# Reading a nanobody interface through its substitutions

The starting design is a 113-residue nanobody that modeling cannot place on its target with any confidence. That target is a 4-vinyl reductase (4VR) domain-containing protein from Spirochaetota, possibly just one domain of it.

Target: MKITFNQQFDSERMRQYINQDPSVLHCHHYATLYTKLALDMQELQAPRLLSESMEEAMYTVFKKYFVCDNISSLQDKIKVTEEIFRLTGLGLLEIRFNSERGSAVMKHSHLDEGWIKKWGHAKHPVNFTGQGYIAAAFAVISDEWIGSYEVKEIKSIVCGDSFSEFSVQKKDGRN

Starting design: EVQLVESGGGVVQPGGSLRLSCVASRISISFLRMAWYRQTPGNQRDWLATILRSGDPFYADSVKGRFTVSRDNAKNTVYLQMNSLRPEDTALYYCRDSLYDYWGQGTLVTVSS

All structures here are computed, so every effect on binding is a prediction, not a measurement. Numbering runs sequentially along each chain, not by an antibody scheme. Substitutions are always in the binder, and each mutant is compared with the parent, the best design so far.

## R53N

What happens when a CDR2 arginine becomes a short, neutral asparagine?

Prediction: The mutant is expected to bind worse. Neither it nor the parent has a reliable pose, so contacts cannot say why.

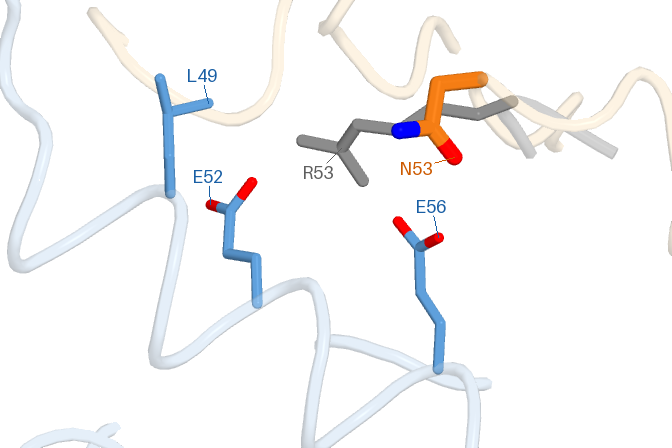
R53N near target L49, E52 and E56, with the old side chain gray, the new one orange and target residues blue. The close-ups each come from a single predicted structure, whose polar contacts are dashed; the discussion ignores those that don't recur across predictions.

## L52W

How does a large aromatic ring fare in place of the neighboring leucine?

Prediction: Modeled binding is worse. The placement stays uncertain, leaving no trustworthy contacts to interpret.

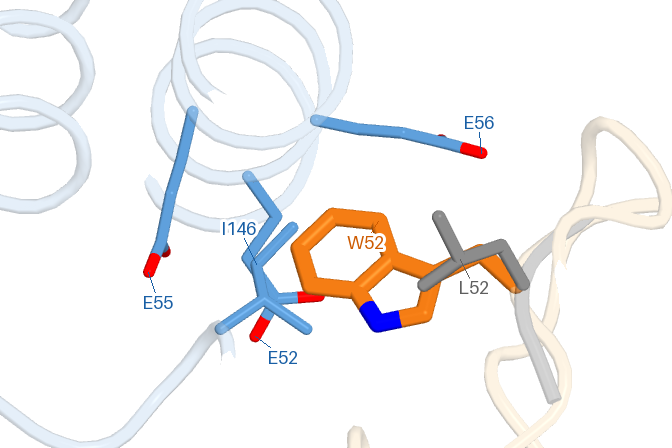
L52W with target E52, E55, E56 and I146.

## S98H and L99K

What do histidine and lysine do in CDR3?

Prediction: This pair is predicted to bind worse. It trades a hydrophobic side chain for a charged one and enlarges a serine, but without a settled pose the cause is unknown.

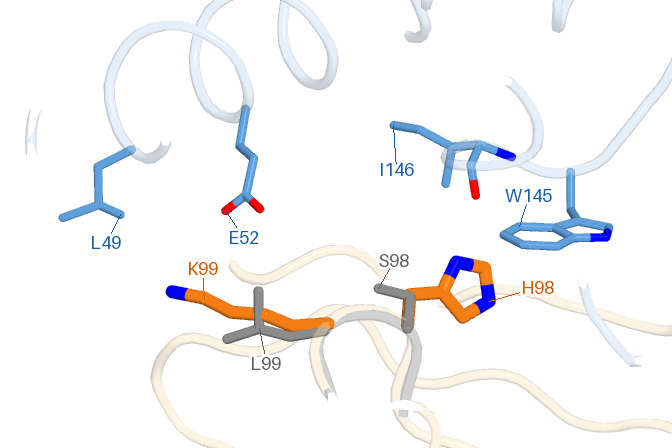
S98H and L99K near target L49, E52, W145 and I146, with the old binder laid onto the new pose.

## L52T and Y100N

What follows from smaller, polar residues in both CDR2 and CDR3?

Prediction: Computed binding weakens. The binder still finds no definite position, and the starting design remains the parent.

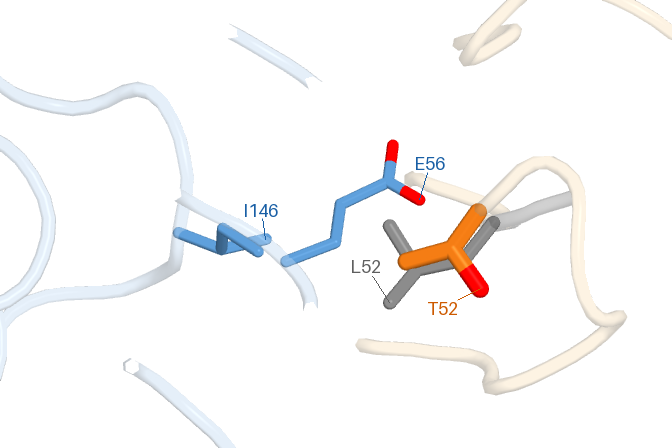
L52T with target E56 and I146.

## L52I and S98R

What if the CDR2 leucine becomes its isomer while CDR3 gains an arginine?

Prediction: The mutant is predicted to bind better, and a credible pose appears. Binder I52 rests against target E56 and I146, a sensible setting for a branched hydrocarbon. Binder R98 makes a backbone hydrogen bond with target R48, though its charge lies near the similarly positive K171. Neither substitution can claim the gain alone, and both carry forward.

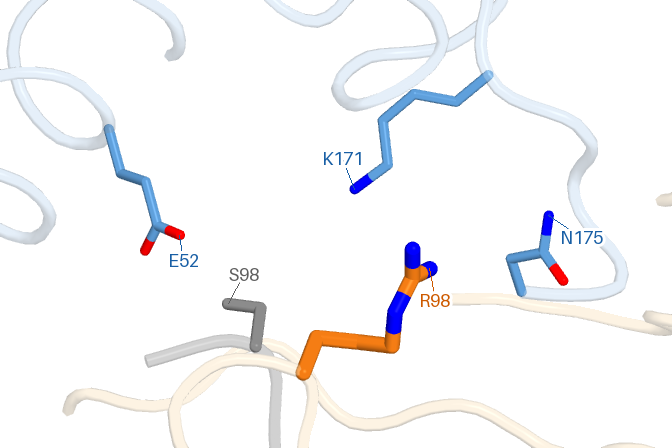
S98R with target E52, K171 and N175.

## F31N and F58M

What is the effect of replacing phenylalanines in CDR1 and CDR2?

Prediction: Binding is expected to be worse, and the pose becomes uncertain. In the parent, F31 only grazes target L49, whereas F58 lies against target Y59, W145 and I146. Losing the ring from that hydrophobic patch is the likelier cost, although the pairing prevents proof.

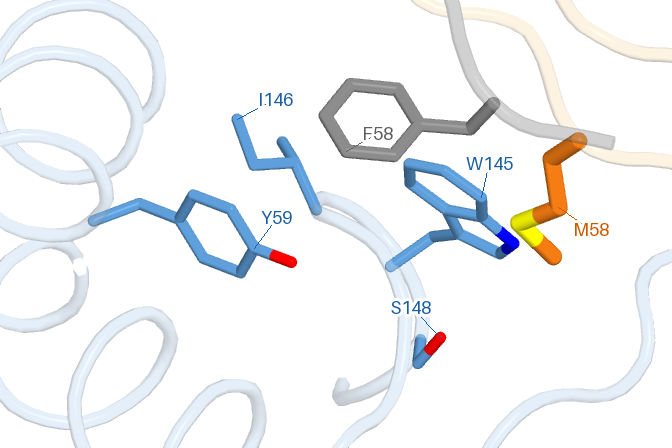
F58M with target Y59, W145, I146 and S148.

## R96D and Y100Q

How does CDR3 respond to a charge reversal together with a tyrosine-to-glutamine swap?

Prediction: The mutant is predicted to bind far worse, with no dependable pose. The parent's R96 just brushes target N175, while its Y100 hydrogen-bonds to the backbone of target L44 and leans on Q45. Glutamine may be unable to replace the ring's reach and flat surface, but the aspartate could also contribute.

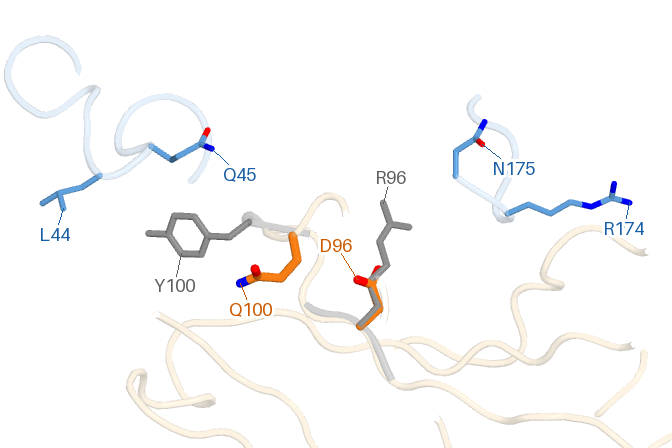
R96D and Y100Q laid onto the parent's pose, near target L44, Q45, R174 and N175.

## F31I, P57I and R98S

What comes of isoleucines in CDR1 and CDR2, with serine restored in CDR3?

Prediction: Modeled binding improves, and all three join the parent. S98 keeps the backbone hydrogen bond with target R48, adds a hydrogen bond to target E52 and removes the positive charge near K171, plausibly a better match. I31 grazes target L49 as phenylalanine did, and position 57 has no lasting contact either way.

Elsewhere, binder R33 gains packing against target I146, and binder R53 against L49 and E52. Binder R53 loses a hydrogen bond to target S53, and binder F58 leaves W145. The credit cannot be divided.

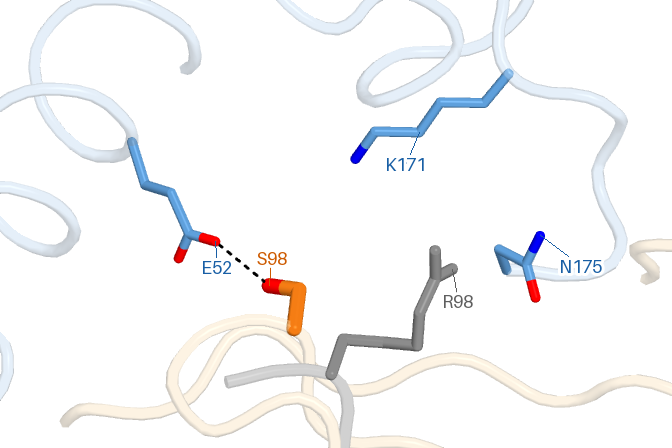
R98S with target E52, K171 and N175.

## S28P and T50S

What do a proline in CDR1 and one methyl group fewer in CDR2 change?

Prediction: This mutant is expected to bind better, and both substitutions are kept. Position 28 makes no consistent contact before or after, and position 50 goes from packing against target I146 to skimming it. The contacts do not explain the gain, though proline might stiffen its loop.

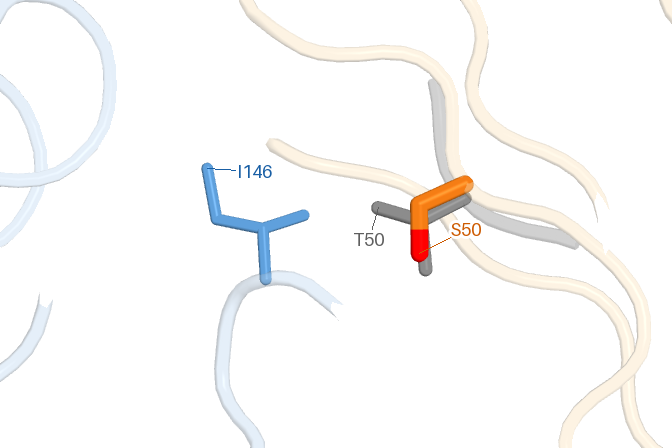
T50S beside target I146.

## R96Y

What if the arginine at the base of CDR3 becomes tyrosine?

Prediction: Computed binding is better, so Y96 stays. In this parent, R96 sits near the positive target residues R48 and K171, while tyrosine is neutral and only lightly meets K171. Binder R33 also exchanges a hydrogen bond to the backbone of target E52 for a salt bridge with that residue.

Relief of repulsion is a reasonable inference. The earlier aspartate removed this positive charge too, but Y100Q obscured its effect.

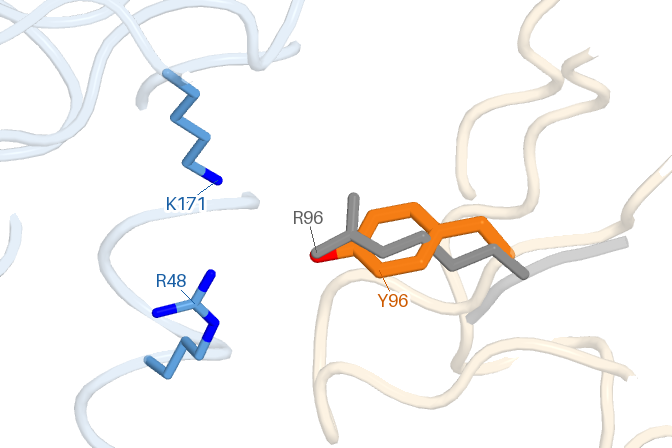
R96Y with target R48 and K171.

## D56G and L99I

How does a glycine in CDR2 combine with a leucine-to-isoleucine swap in CDR3?

Prediction: The pair is predicted to bind far worse, and confidence in the pose is lost. The parent's D56 hardly reaches target T60, but its L99 nestles against target Q45, R48 and L49. Isoleucine branches closer to the backbone and may fit poorly there, or glycine may loosen CDR2.

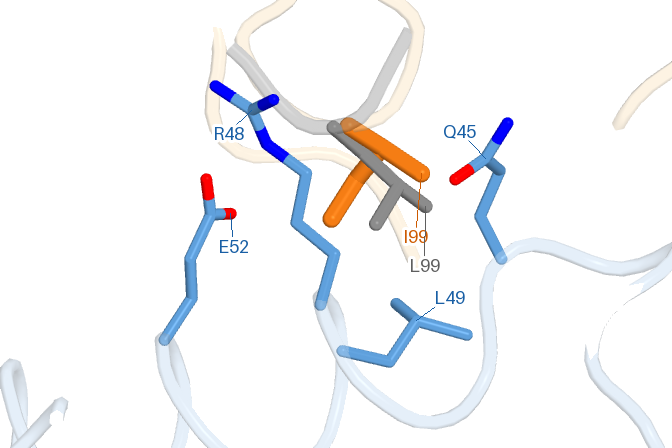
L99I with target Q45, R48, L49 and E52.

## I31V and R53Y

What results from a valine in CDR1 and a tyrosine in CDR2?

Prediction: Expected binding is far worse, with no convincing pose. I31 makes only glancing contact with target L49. The parent's R53, however, packs against target L49, E52 and E56, forms salt bridges with both glutamates and makes a backbone hydrogen bond with E56. Tyrosine cannot form salt bridges, making it the stronger suspect.

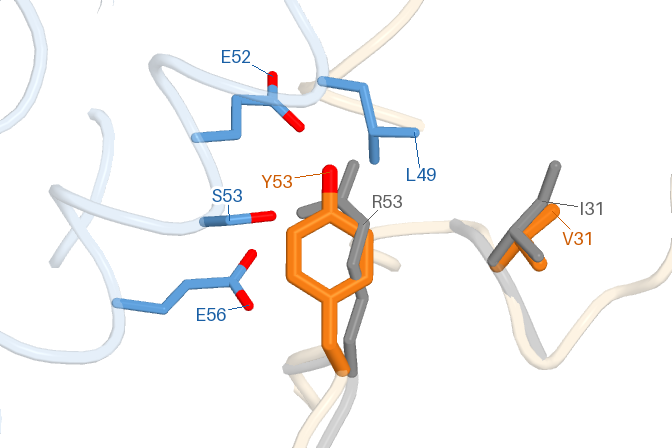
R53Y and I31V laid onto the parent's pose, near target L49, E52, S53 and E56.

## R53K and F58Y

What do two conservative substitutions in CDR2 do?

Prediction: The mutant is modeled to bind far worse. K53 retains both salt bridges and the backbone hydrogen bond but stops packing against target E52. Y58 stays on target Y59 and adds I146. Binder R33 trades its E52 salt bridge for a backbone hydrogen bond.

These modest shifts do not fully explain so large a drop, but they hint that positive charge at binder position 53 may not be enough.

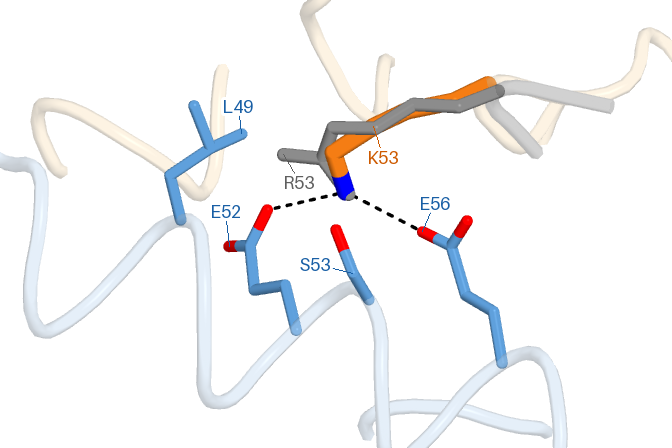
R53K with target L49, E52, S53 and E56.

## S50W

How does tryptophan fare in place of a CDR2 serine?

Prediction: Computed binding is far worse. Where serine skims target I146, tryptophan packs against it and hydrogen-bonds to its backbone, and binder F58 reaches I146 too. Yet binder R33 again gives up its salt bridge with target E52 for a backbone hydrogen bond. The bulky ring may disturb the surrounding fit by more than its added contacts repay.

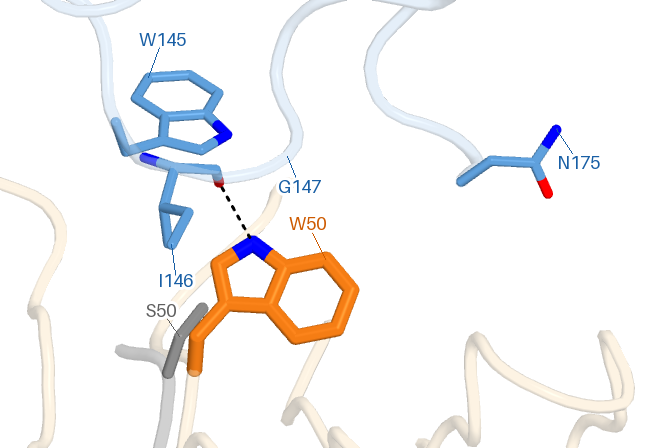
S50W with target W145, I146, G147 and N175.

## I31F, R33K and D56I

What if CDR1 takes phenylalanine and lysine while CDR2 takes isoleucine?

Prediction: The mutant is predicted to bind far worse, and it adopts a different pose. Position 31 moves from target L49 to G147, S148 and G173, and position 56 from target T60 to L49. The parent's R33 forms salt bridges with target E52, E55 and E56, whereas K33 keeps only E56. Arginine's broad charged group may span this cluster better, although all three substitutions could drive the shift.

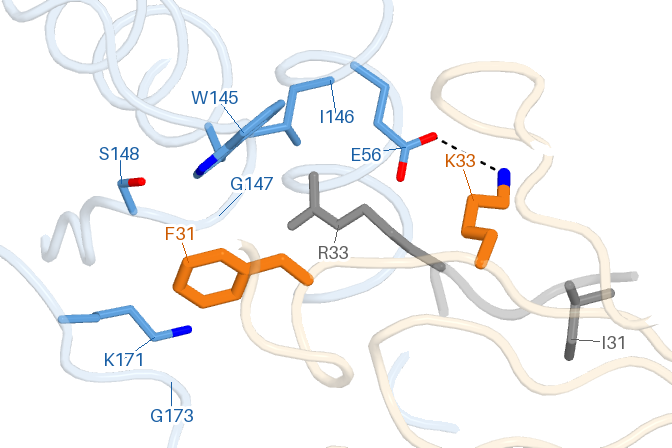
R33K and I31F with target E56, W145, I146, G147 and G173.

## R33Y, I52F and F58Y

What do three aromatic substitutions across CDR1 and CDR2 bring?

Prediction: Modeled binding is far worse, and the pose is no longer reliable. Tyrosine cannot reproduce R33's salt bridges to the target's glutamates. Phenylalanine may crowd the place I52 fills against target E56 and I146, and Y58 adds a hydroxyl to the ring that meets target Y59. Their separate costs are unknown.

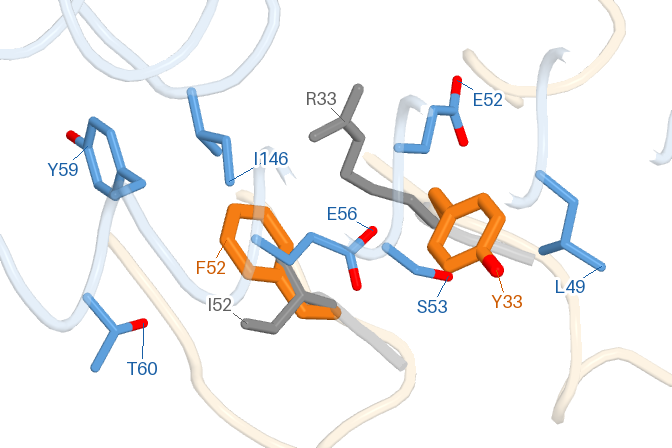
R33Y and I52F laid onto the parent's pose, near target E52, E56, Y59 and I146.

## The best design

The best design carries S28P, F31I, T50S, L52I, P57I and R96Y. It is predicted to bind far better than the start, with a confidently modeled interface.

Final design: EVQLVESGGGVVQPGGSLRLSCVASRIPISILRMAWYRQTPGNQRDWLASIIRSGDIFYADSVKGRFTVSRDNAKNTVYLQMNSLRPEDTALYYCYDSLYDYWGQGTLVTVSS

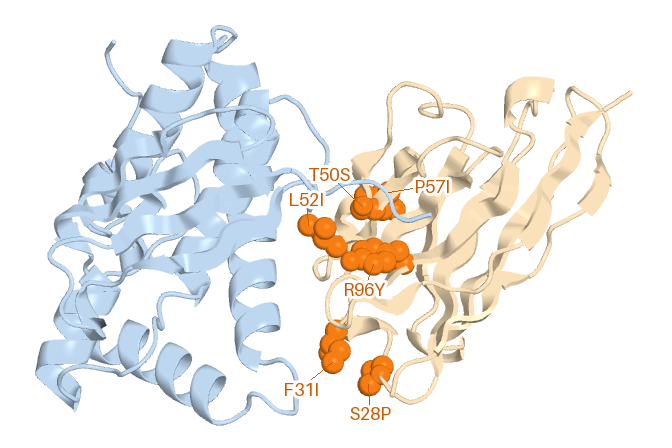
The final complex, with the target pale blue, the binder pale orange and side chains that differ from the start as orange spheres.

## What this target wants

The predictions favor arginines at binder positions 33 and 53, facing the target's acidic helical surface. R33 pairs with E52, E55 and E56, and R53 with E52 and E56. Every mutant replacing either scores as a weaker predicted binder, even with lysine, though most carry other substitutions too.

Nearby, the models favor a compact hydrophobic I52 against target E56 and I146, an aromatic F58 on target Y59, and a small residue at binder position 50. In CDR3, they favor S98 for hydrogen bonds with target R48 and E52, L99 against target Q45, R48 and L49, and Y100 against Q45.

Framework residues and the end of CDR3 complete the modeled interface, though none of these is varied. Binder Y37 and W47 meet target W145, binder R45 packs against N175 despite the like charge of nearby R174, and binder D101 and W103 engage R174 by a salt bridge and packing, respectively.

The predictions argue against positive charge at binder positions 96 and 98 near target K171, against bulky rings at 50 and 52, and against assuming that a conservative swap or an extra contact is harmless.